# An antibody Fv against the DNA polymerase III delta subunit

A surface that mixes oily and charged groups makes competing demands. A partner must cover the nonpolar side chains without stripping water from polar groups and leaving them unpaired. The site considered here, on the DNA polymerase III delta subunit from Bacteroidota, poses this problem: phenylalanine and methionine lie among glutamates and arginines, across short helices, a strand and loops.

Target sequence: MDEVKQLVTDIKQKKLKPIYFLMGEEPYYIDKISNFIEDTVLSEEERGFNQMVLYGRDITIDDIVSNAKRYPMMAEYQVVIVKEAQDLSRTIEKLAVYADHPQPTTILVVNYKYKKIDKRKALYKALKNNGVVYESKKLYENK

Starting antibody Fv: VH: EVQLVESGGGLVQPGGSLRLSCAASGFTLSDYGMHWVRQAPGKGLEWVASINARFGYTYYADSVKGRFTISADTSKNTAYLQMNSLRAEDTAVYYCARLSSKDLSFYWGQGTLVTVSS VL: DIQMTQSPSSLSASVGDRVTITCRASQSINKFLAWYQQKPGKAPKLLIYSTDKLGSGVPSRFSGSRSGTDFTLTISSLQPEDFATYYCQQFFSFPLTFGQGTKVEIK

Predicted complex (target, then binder):
Amino acid sequence: MDEVKQLVTDIKQKKLKPIYFLMGEEPYYIDKISNFIEDTVLSEEERGFNQMVLYGRDITIDDIVSNAKRYPMMAEYQVVIVKEAQDLSRTIEKLAVYADHPQPTTILVVNYKYKKIDKRKALYKALKNNGVVYESKKLYENK
Amino acid sequence: EVQLVESGGGLVQPGGSLRLSCAASGFTLSDYGMHWVRQAPGKGLEWVASINARFGYTYYADSVKGRFTISADTSKNTAYLQMNSLRAEDTAVYYCARLSSKDLSFYWGQGTLVTVSS
Amino acid sequence: DIQMTQSPSSLSASVGDRVTITCRASQSINKFLAWYQQKPGKAPKLLIYSTDKLGSGVPSRFSGSRSGTDFTLTISSLQPEDFATYYCQQFFSFPLTFGQGTKVEIK
């Protein structure tokens, strides 16, 4: 909860990371952070060439990397948002190579709902070093 | 009306230098990406360089890296291509071009001829 | 680097013919492809942007389409003023690259 507010505040202040890996059981906060980036980082005029929404069932990890390596064309950043990235769960660890050396002018957002990645593997370590890993956990109501 | 007017082309000897200008009117240059594209006589189109003046990003084709410098002067609404160490293979018509994300359109100037010959 | 392979290199056709020009990208470029027309001694002119969107003032006989990495420019009924060279260009990543061109000659 406080982590979500801090992420949103950082994004408003242009304290951006090259990768936001959003995972976990509760999709609400994943969508909240992802939608905030989608709606605010680029102006409406910048989005035509510089913002892209991809869906996990339609692409491979290589497609994500190819898009993420692009340079922006009339903007400070490009934004690549991968929705439903849990559909890539069998191959998600292949993203580790990109995550170790991300494109600094790209903001890659990965919506990895209902699942989480293995903290012992290279992808998690690369994301901790170079980006944001956010785990959205369900909260139980009290009364 | 949007206009791009190139100037500064001419005849130059190998090893020489030339500076091309692209004077823009009808829009604010810093709001757009600007490009130089060249066409050798009887040949196709080749991208040369691009600038995002607002954020200071520049990009170059491998064939011109280290020899050409793209720049912009936003107070004059003008983009430039400084060409040094010119070679015969740099002989071409040089076009400047503007990209607009709103219309997803590429607008071309009329071109200026650079001839590199002894 | 992304190579754009354009075919045919040239063609001859009659007024009224349907003309098709293809451009193949060496990798996925999403929708970021444009088509240009260039007449002798003149600057290129935008025909199609974002794969299939018609440029301002471009006649509706021009259209664009995509199948995977294969992109197609179609002229539904060739007119005498369509004698020109046509180029595709990708805007996906630097270096920006063009197809080698297709010269369309009117019989």
């Amino acid at each position: 909860m406080d982590e979500v507010k801090q992420l949103v505040t950082d994004i408003k202040q242009k304290k951006l990371k090259p990768i936001y890996f959003l995972m976990g059981e509760e999709p609400y906060y994943i969508d909240k952070i992802s939608n905030f980036i989608e709606d605010t980082v680029l102006s409406e005029e910048e989005r035509g060439f510089n913002q892209m929404v991809l869906y996990g069932r339609d692409i491979t990890i290589d497609d994500i990397v190819s898009n993420a390596k692009r340079y922006p064309m009339m903007a400070e950043y490009q934004v690549v948002i991968v929705k439903e990235a849990q559909d890539l769960s069998r191959t998600i660890e292949k993203l580790a190579v990109y995550a170790d050396h991300p494109q600094p002018t790209t903001i890659l957002v990965v919506n990895y709902k209902y699942k989480k990645i293995d903290k012992r593997k290279a992808l998690y370590k690369a994301l901790k070093n170079n980006g944001v890993v956010y785990e959205s956990k369900k909260l139980y109501e009290n009364k | 009306e949007v206009q791009l007017v190139e100037s500064g082309g001419g005849l130059v000897q190998p090893g020489g230098s030339l500076r091309l200008s692209c004077a823009a009117s009808g829009f604010t240059l810093s709001d757009y990406g600007m490009h130089w594209v060249r066409q050798a006589p009887g040949k196709g189109l080749e991208w040369v360089a691009s600038i995002n003046a607002r954020f200071g990003y520049t990009y170059y084709a491998d064939s011109v890296k280290g020899r050409f410098t793209i720049s912009a002067d936003t107070s004059k609404n003008t983009a430039y291509l400084q060409m040094n160490s010119l070679r015969a293979e740099d002989t071409a018509v040089y076009y400047c071009a503007r990209l607009s994300s709103k219309d997803l359109s590429f607008y071309w100037g009329q071109g200026t001829l650079v001839t590199v010959s002894s | 680097d992304i190579q754009m392979t354009q075919s045919p290199s040239s063609l001859s056709a009659s007024v009224g013919d349907r003309v098709t020009i293809t451009c193949r990208a060496s990798q996925s470029i999403n929708k970021f492809l444009a088509w240009y027309q260039q007449k002798p001694g003149k600057a290129p002119k935008l025909l199609i942007y974002s794969t299939d969107k018609l440029g301002s003032g471009v006649p509706s006989r021009f259209s664009g389409s995509r199948s995977g990495t294969d992109f197609t420019l179609t002229i539904s009924s060739l007119q005498p003023e369509d004698f020109a060279t046509y180029y595709c260009q990708q805007f996906f990543s630097f270096p920006l690259t063009f197809g080698q061109g297709t010269k369309v000659e009117i019989k």

Residues are numbered sequentially along each chain, not by an antibody scheme. All structures and binding outcomes are computational estimates, and none has been measured. Each step mutates the current lead, the best design so far, and is judged against it.

## Step 1: heavy-chain Leu104 to Phe, light-chain Phe92 to Arg

Heavy-chain Leu104, in CDR-H3, rests against target Phe49. Light-chain Phe92, in CDR-L3, lies on target Arg70 and hydrogen-bonds to it through its backbone. With both mutations, the modelled interface is far less stable.

No reliable binding geometry emerges, and the starting design stays. Placing arginine beside arginine may be repulsive, but the added bulk in CDR-H3 could also be responsible.

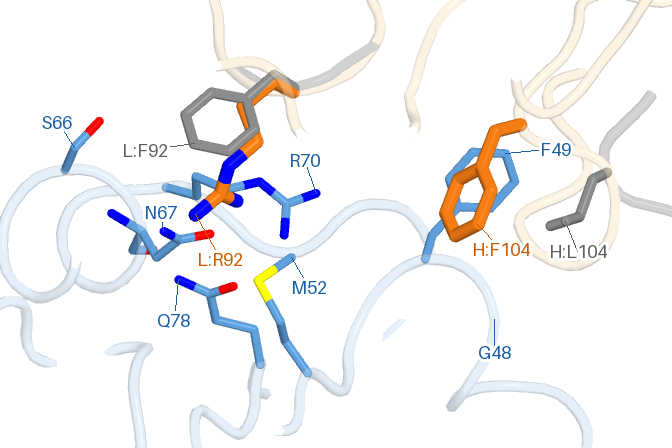
Light-chain Phe92 to Arg and heavy-chain Leu104 to Phe near target Phe49 and Arg70, with old side chains gray, new ones orange and target residues blue. Throughout, dashed lines are the polar contacts of just the one model drawn; some don't hold up in repeat predictions, and the text doesn't count them.

## Step 2: light-chain Phe32 to Tyr and Phe92 to Asp

Light-chain Phe32, in CDR-L1, touches target Phe49, while Phe92 covers target Arg70. The double mutant is likely a much poorer binder than the current lead.

Its placement is uncertain, and it is dropped. Aspartate could in principle pair with Arg70, so the lost ring may matter more than charge, although the new tyrosine hydroxyl is an untested alternative explanation.

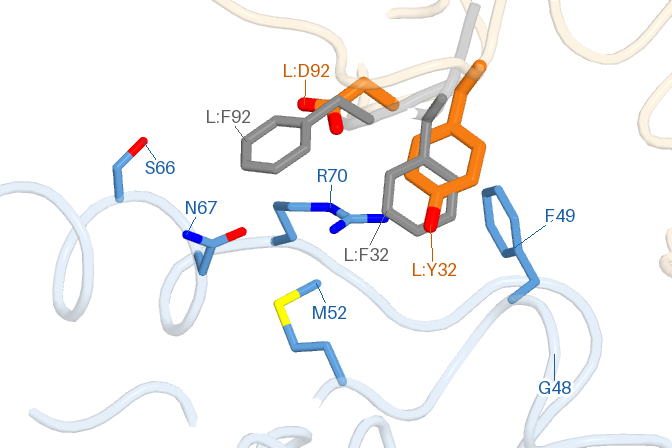
Light-chain Phe32 to Tyr and Phe92 to Asp near target Phe49, Met52 and Arg70.

## Step 3: heavy-chain Asp31 to Ile, Ala53 to Gly and Ser101 to Tyr, light-chain Ser93 to Gly

Heavy-chain Asp31 and Ala53 make no lasting contact. Heavy-chain Ser101 grazes target Glu45 and Met74, and light-chain Ser93 grazes target Arg70 and Met73. Where these four mutations are made, predicted affinity climbs, and all are carried forward.

Heavy-chain Tyr101 now spreads over target Glu45, Glu46 and Phe49, while the other new residues touch little or nothing. Light-chain Asn30 gains a hydrogen bond to target Asn67, and light-chain Phe91 engages target Phe49 and Arg70, though heavy-chain Tyr57 releases target Glu76. A large ring with a polar tip suits this mixed patch, but its contribution is not isolated.

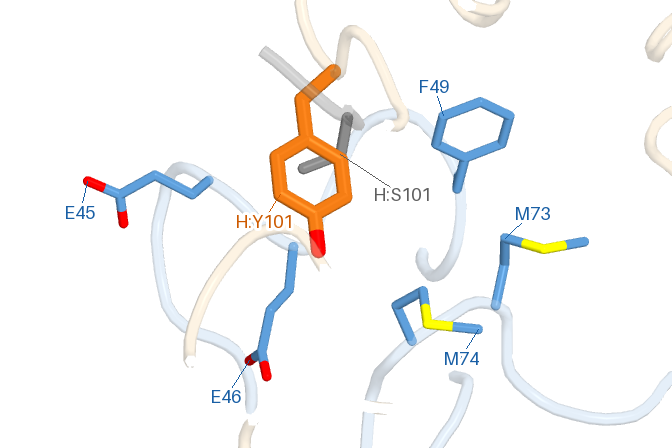
Heavy-chain Ser101 to Tyr beside target Glu45, Glu46 and Phe49.

## Step 4: heavy-chain Ile51 to Asp and Leu99 to Phe, light-chain Asn30 to Glu and Phe92 to Ser

Heavy-chain Ile51 brushes target Met74, and Leu99 nestles against target Phe49, Met73 and Met74. Light-chain Asn30 bonds to target Asn67, and Phe92 still covers Arg70. The variant's computed affinity is far lower than that of the current lead.

It finds no dependable pose and is discarded. Every replacement of light-chain Phe92 so far accompanies a large loss, though always alongside other mutations.

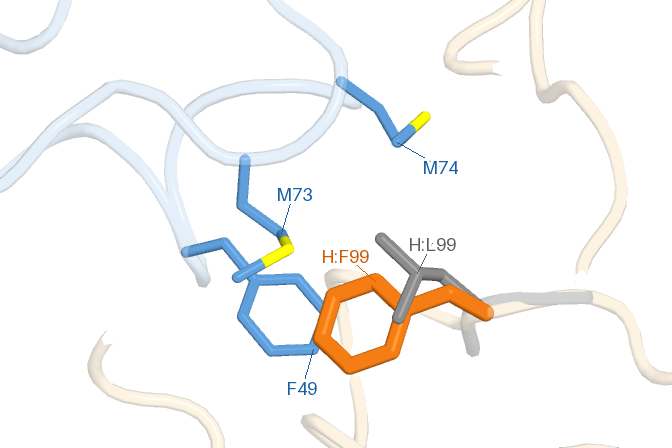
Heavy-chain Leu99 to Phe, overlaid on the lead's pose beside target Phe49, Met73 and Met74.

## Step 5: heavy-chain Ser105 to Thr, light-chain Lys53 to Ile

Heavy-chain Ser105 only skims target Phe49, and light-chain Lys53, in CDR-L2, has no persistent partner. After these mutations, the complex is predicted to form much less readily, so neither is kept.

Neither new residue holds a contact, yet the antibody shifts. Heavy-chain Leu104 leaves target Gly48 and Phe49, and Leu99 leaves Met73, despite some new light-chain packing. Both replacements are beta-branched and may disturb loop shape, an effect the contacts cannot confirm.

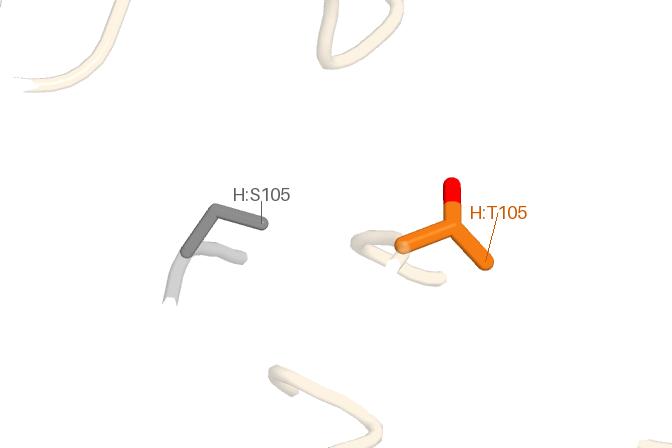
Heavy-chain Ser105 to Thr, with no target residue near enough to be drawn.

## Step 6: heavy-chain Leu99 to Trp

Heavy-chain Leu99 sits at the base of CDR-H3, against target Phe49, Met73 and Met74. With tryptophan there, the modelled interface is about as stable as before, and the current lead is unchanged.

The indole reaches Phe49 and Met74 but not Met73. Heavy-chain Tyr101 trades Phe49 for Met74 and a hydrogen bond to the Met73 backbone, while heavy-chain Leu104 loses its packing. Gains and losses appear to cancel.

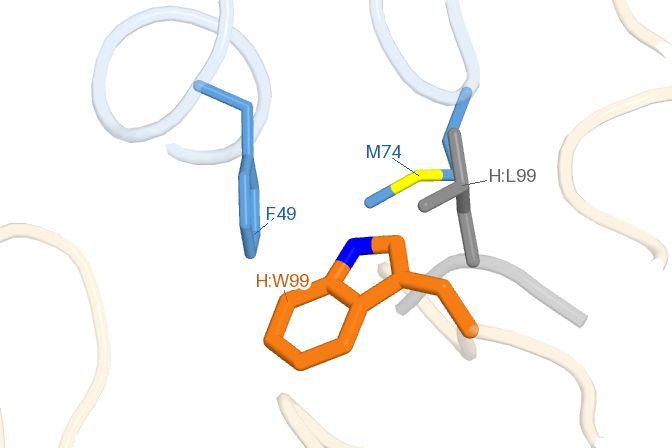
Heavy-chain Leu99 to Trp between target Phe49 and Met74.

## Step 7: heavy-chain Ile31 to Leu, Gly33 to Ile and Leu104 to Trp, light-chain Asn30 to Asp

Heavy-chain Ile31 and Gly33 lie at the edge of target Met74, and Leu104 covers target Gly48 and Phe49. Light-chain Asn30 bonds to target Asn67. This combination is likely a far poorer binder than the current lead.

No credible pose results, and the mutations are set aside. Crowding is plausible, since both glycine to isoleucine and leucine to tryptophan add considerable volume.

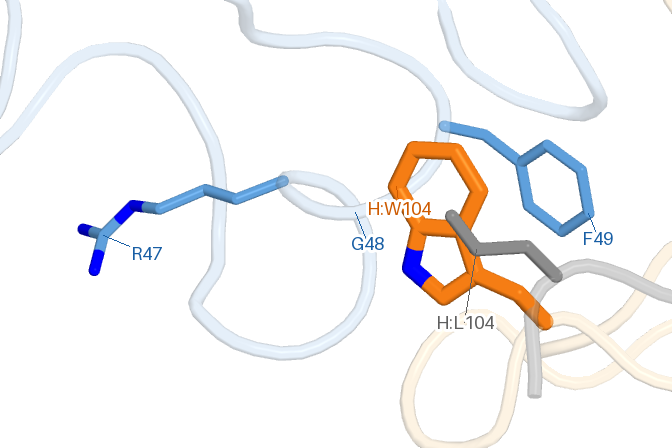
Heavy-chain Leu104 to Trp, overlaid on the lead's pose near target Arg47, Gly48 and Phe49.

## Step 8: heavy-chain Tyr32 to Gly, Gly33 to Asn and Phe55 to Ile, light-chain Ser28 to Ala

Heavy-chain Tyr32 and Gly33 border target Met74, with Tyr32 also near Glu45. Heavy-chain Phe55, in CDR-H2, leans on target Glu76, and light-chain Ser28 skims target Ser66. With these mutations, predicted affinity slips, and the lead stands.

Heavy-chain Asn33 meets Met74 and Asn52 bonds to its backbone, but heavy-chain Leu99 loses it. Gly32 makes no steady contact, and Ile55 only brushes target Ala75 and Glu76. Exchanging nonpolar cover for polar contacts may be a poor bargain around methionine.

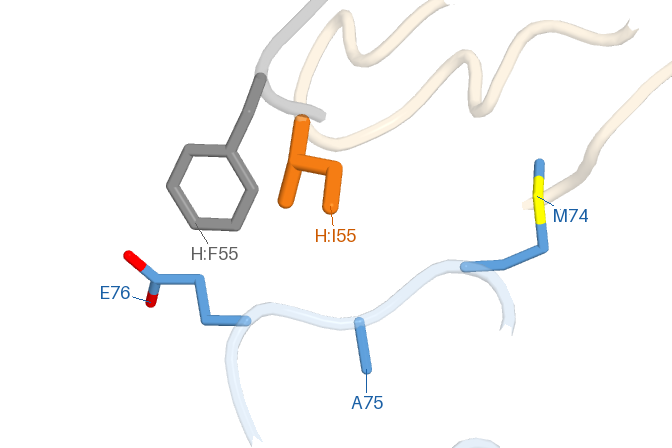
Heavy-chain Phe55 to Ile near target Met74, Ala75 and Glu76.

## Step 9: heavy-chain Arg54 to Lys and Leu104 to Val

Heavy-chain Arg54 forms a salt bridge with target Glu46, and Leu104 spans target Gly48 and Phe49. The variant's affinity, as computed, is much lower than the current lead's, and it is not retained.

The pose moves. Lys54 lies against target Glu76 without the salt bridge, Val104 keeps only Phe49, and the bond from light-chain Asn30 to target Asn67 disappears. Both substitutions look conservative, but their shorter reach may change how the antibody sits.

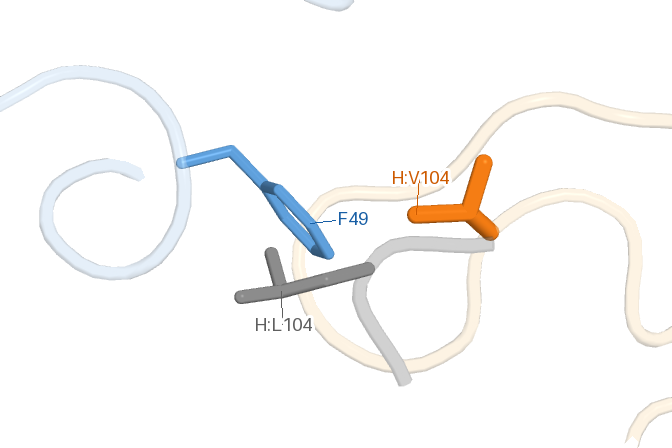
Heavy-chain Leu104 to Val beside target Phe49.

## Step 10: heavy-chain Tyr32 to Asn

Heavy-chain Tyr32, in CDR-H1, has only glancing contact with target Glu45 and Met74. Upon its mutation to asparagine, the complex is expected to form less readily, so tyrosine stays.

Asn32 still grazes Met74, but light-chain Asn30 loses target Asn67 and light-chain Leu96 loses target Met73. These distant effects suggest that the ring helps position the antibody, which would also fit the loss seen with glycine in step 8.

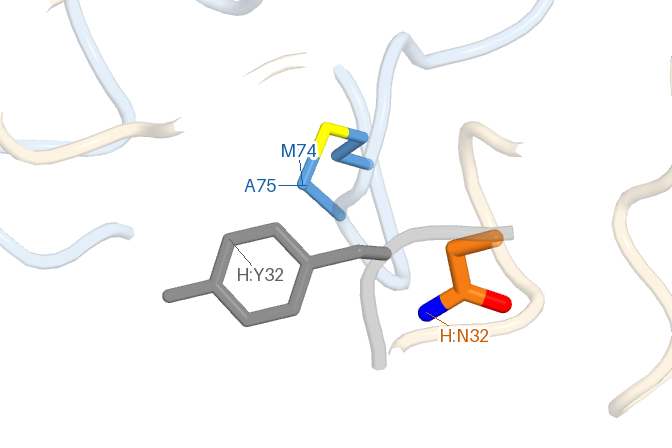
Heavy-chain Tyr32 to Asn near target Met74 and Ala75.

## Step 11: heavy-chain Leu99 to Ala, light-chain Phe94 to His

Heavy-chain Leu99 and light-chain Phe94 both press on target Met73 and Met74, and Leu99 also meets Phe49. The interface after these mutations is predicted to be far less stable.

The variant has no well-defined pose and is abandoned. One mutation removes volume and the other adds polarity, probably leaving the methionines poorly covered.

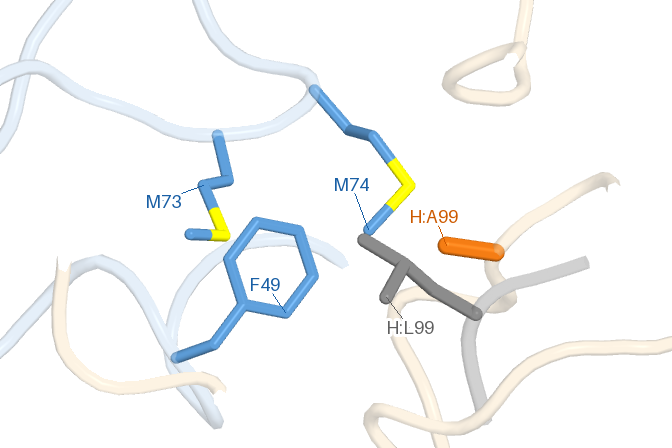
Heavy-chain Leu99 to Ala beside target Phe49, Met73 and Met74.

## Step 12: heavy-chain Phe55 to Leu and Leu99 to Trp

Heavy-chain Phe55 rests on target Glu76, and Leu99 on target Phe49 and both methionines. The double mutant is likely a better binder than the current lead, and takes its place.

Trp99 again contacts Phe49 and Met74, while Leu55 reaches Glu76 and target Thr105. Nearby, heavy-chain Asn52 bonds to the backbone of target Ala75, and heavy-chain Arg54 forms a salt bridge with Glu76. Heavy-chain Tyr101 and Leu104 give up Phe49. Because tryptophan alone makes little difference, leucine appears to tip the balance, at least in its company, perhaps by letting CDR-H2 settle closer.

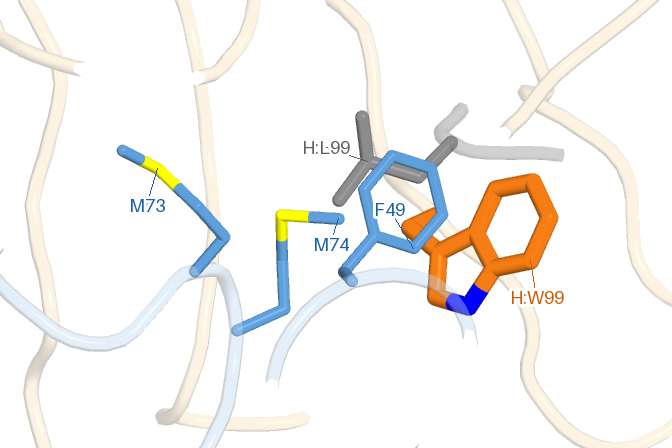
Heavy-chain Leu99 to Trp among target Phe49, Met73 and Met74.

## Step 13: heavy-chain Leu104 to Ser

Heavy-chain Leu104 now has no stable contact with the target. Where serine replaces it, predicted affinity is preserved, and the lead keeps leucine.

Ser104 merely skims target Glu45. With heavy-chain Trp99 on Phe49, this position seems to bear little load.

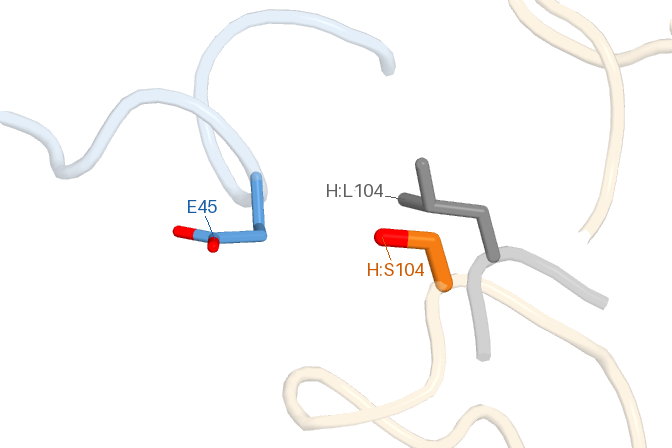
Heavy-chain Leu104 to Ser near target Glu45.

## Step 14: heavy-chain Tyr57 to Lys

Heavy-chain Tyr57, in CDR-H2, lies against target Thr105. The lysine variant's modelled affinity is higher than the current lead's, and the mutation is adopted.

Lys57 only grazes target Tyr71 and forms no salt bridge, but heavy-chain Leu55 gains target Pro72. Removing the ring may give its neighbour room, although the contacts explain the gain only in part.

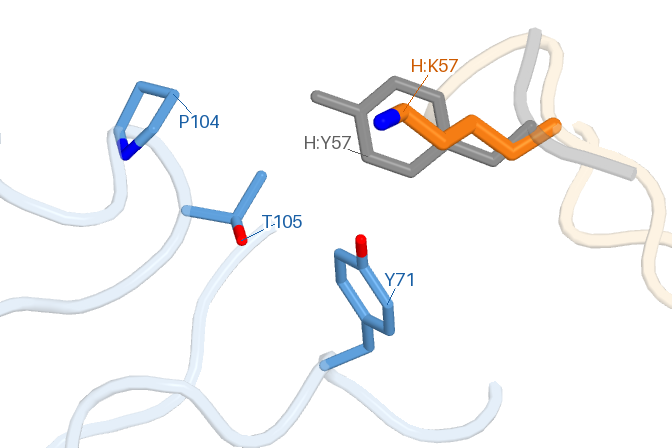
Heavy-chain Tyr57 to Lys near target Tyr71, Pro104 and Thr105.

## Step 15: heavy-chain Arg54 to His and Leu55 to Arg, light-chain Ser50 to Gln and Phe91 to Trp

Heavy-chain Arg54 and Leu55 together cover target Pro72, Ala75, Glu76 and Thr105. Light-chain Ser50 bonds to the backbone of target Gly48, while Phe91 touches target Phe49 and bonds through its backbone to Arg70. With all four mutations, the complex is predicted to form far less readily.

No trustworthy pose remains, and the lead is unchanged. The larger light-chain residues may not fit so close to the target, but CDR-H2 is altered too.

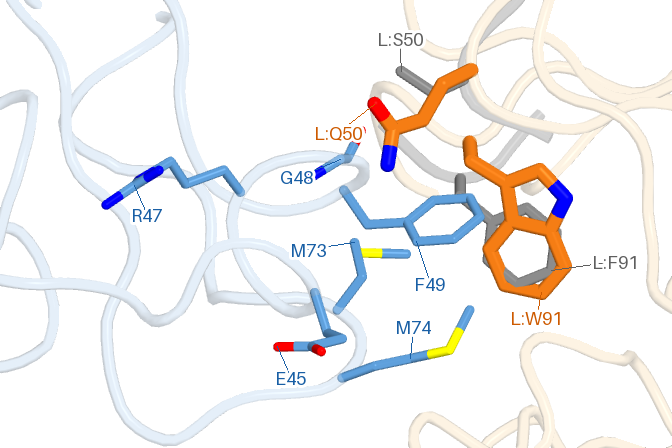
Light-chain Phe91 to Trp and Ser50 to Gln near target Gly48, Phe49 and Met73.

## Step 16: heavy-chain Ser100 to Gly, Tyr101 to Ala and Leu104 to Ser, light-chain Phe91 to Leu

Heavy-chain Ser100 has no steady partner, and Leu104 now touches target Glu45. Heavy-chain Tyr101 covers target Glu45, Glu46 and Met74, bonding to the Met74 backbone. Light-chain Phe91 engages target Phe49 and Arg70. The mutated interface is computed to be much less stable and is rejected.

Leu91 preserves its predecessor's contacts, but Gly100 and Ala101 only brush Glu45 and Phe49, and heavy-chain Trp99 loses Met74. Since Ser104 is tolerated in step 13, the missing tyrosine is the leading suspect, though it is not tested alone.

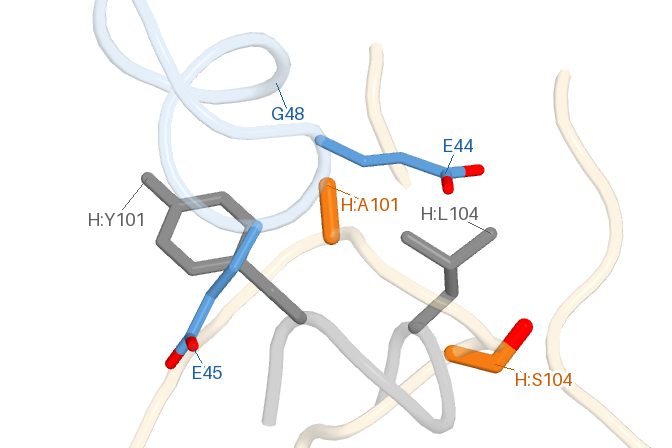
Heavy-chain Tyr101 to Ala and Leu104 to Ser near target Glu44, Glu45 and Gly48.

## Step 17: heavy-chain Trp99 to Asn

Heavy-chain Trp99 bridges target Phe49 and Met74. The asparagine variant is likely a far poorer binder than the current lead, so tryptophan remains.

Asn99 keeps only Phe49. In CDR-H2, Asn52 loses its bond to target Ala75, Arg54 leaves target Glu76 and Leu55 leaves target Pro72. A small amide probably cannot fill the nonpolar space that either leucine or tryptophan occupies.

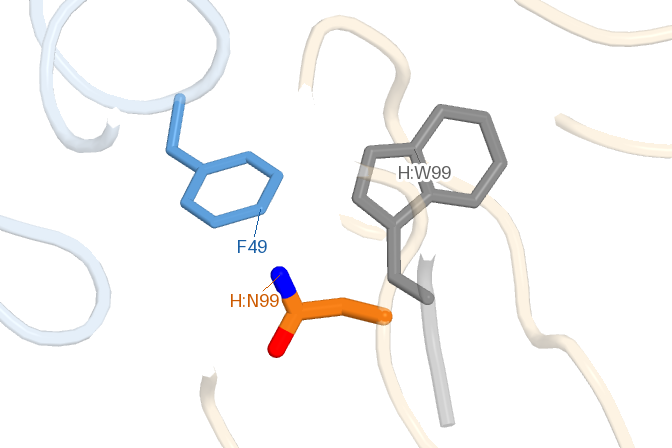
Heavy-chain Trp99 to Asn beside target Phe49.

## The resulting design

The best design is the lead from step 14. It carries heavy-chain Ile31, Gly53, Leu55, Lys57, Trp99 and Tyr101, with light-chain Gly93. It is predicted to bind far better than the start, with a confidently modelled interface.

Final antibody Fv: VH: EVQLVESGGGLVQPGGSLRLSCAASGFTLSIYGMHWVRQAPGKGLEWVASINGRLGKTYYADSVKGRFTISADTSKNTAYLQMNSLRAEDTAVYYCARWSYKDLSFYWGQGTLVTVSS VL: DIQMTQSPSSLSASVGDRVTITCRASQSINKFLAWYQQKPGKAPKLLIYSTDKLGSGVPSRFSGSRSGTDFTLTISSLQPEDFATYYCQQFFGFPLTFGQGTKVEIK

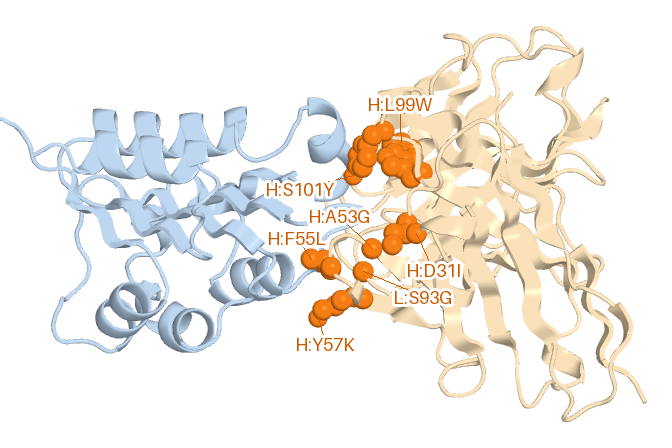
The final complex, with the target pale blue, the antibody pale orange and side chains that differ from the start as orange spheres.

## What this target asks of a binder

The predictions favor nonpolar cover for target Phe49, Met73 and Met74. Heavy-chain position 99 suits leucine or tryptophan, supported by light-chain Phe32, Phe91, Phe94 and Leu96. Tyrosine is favored at heavy-chain 32, and probably at 101, where it joins ring packing to a backbone hydrogen bond.

Around this centre, the modelled light chain bonds to the target backbone through Lys31 and Ser50, and to target Arg70 through the backbones of Phe91 and Phe92. On the heavy chain, Asn52, Arg54 and Leu55 hold the loop around target Ala75 and Glu76, and lysine is preferred to tyrosine at 57.

The clearest changes to avoid are small polar replacements such as asparagine at heavy-chain 99 or 32. Combined mutations also caution against losing light-chain Phe92, enlarging residues that already fit closely, and assuming that a conservative or non-contacting change is harmless.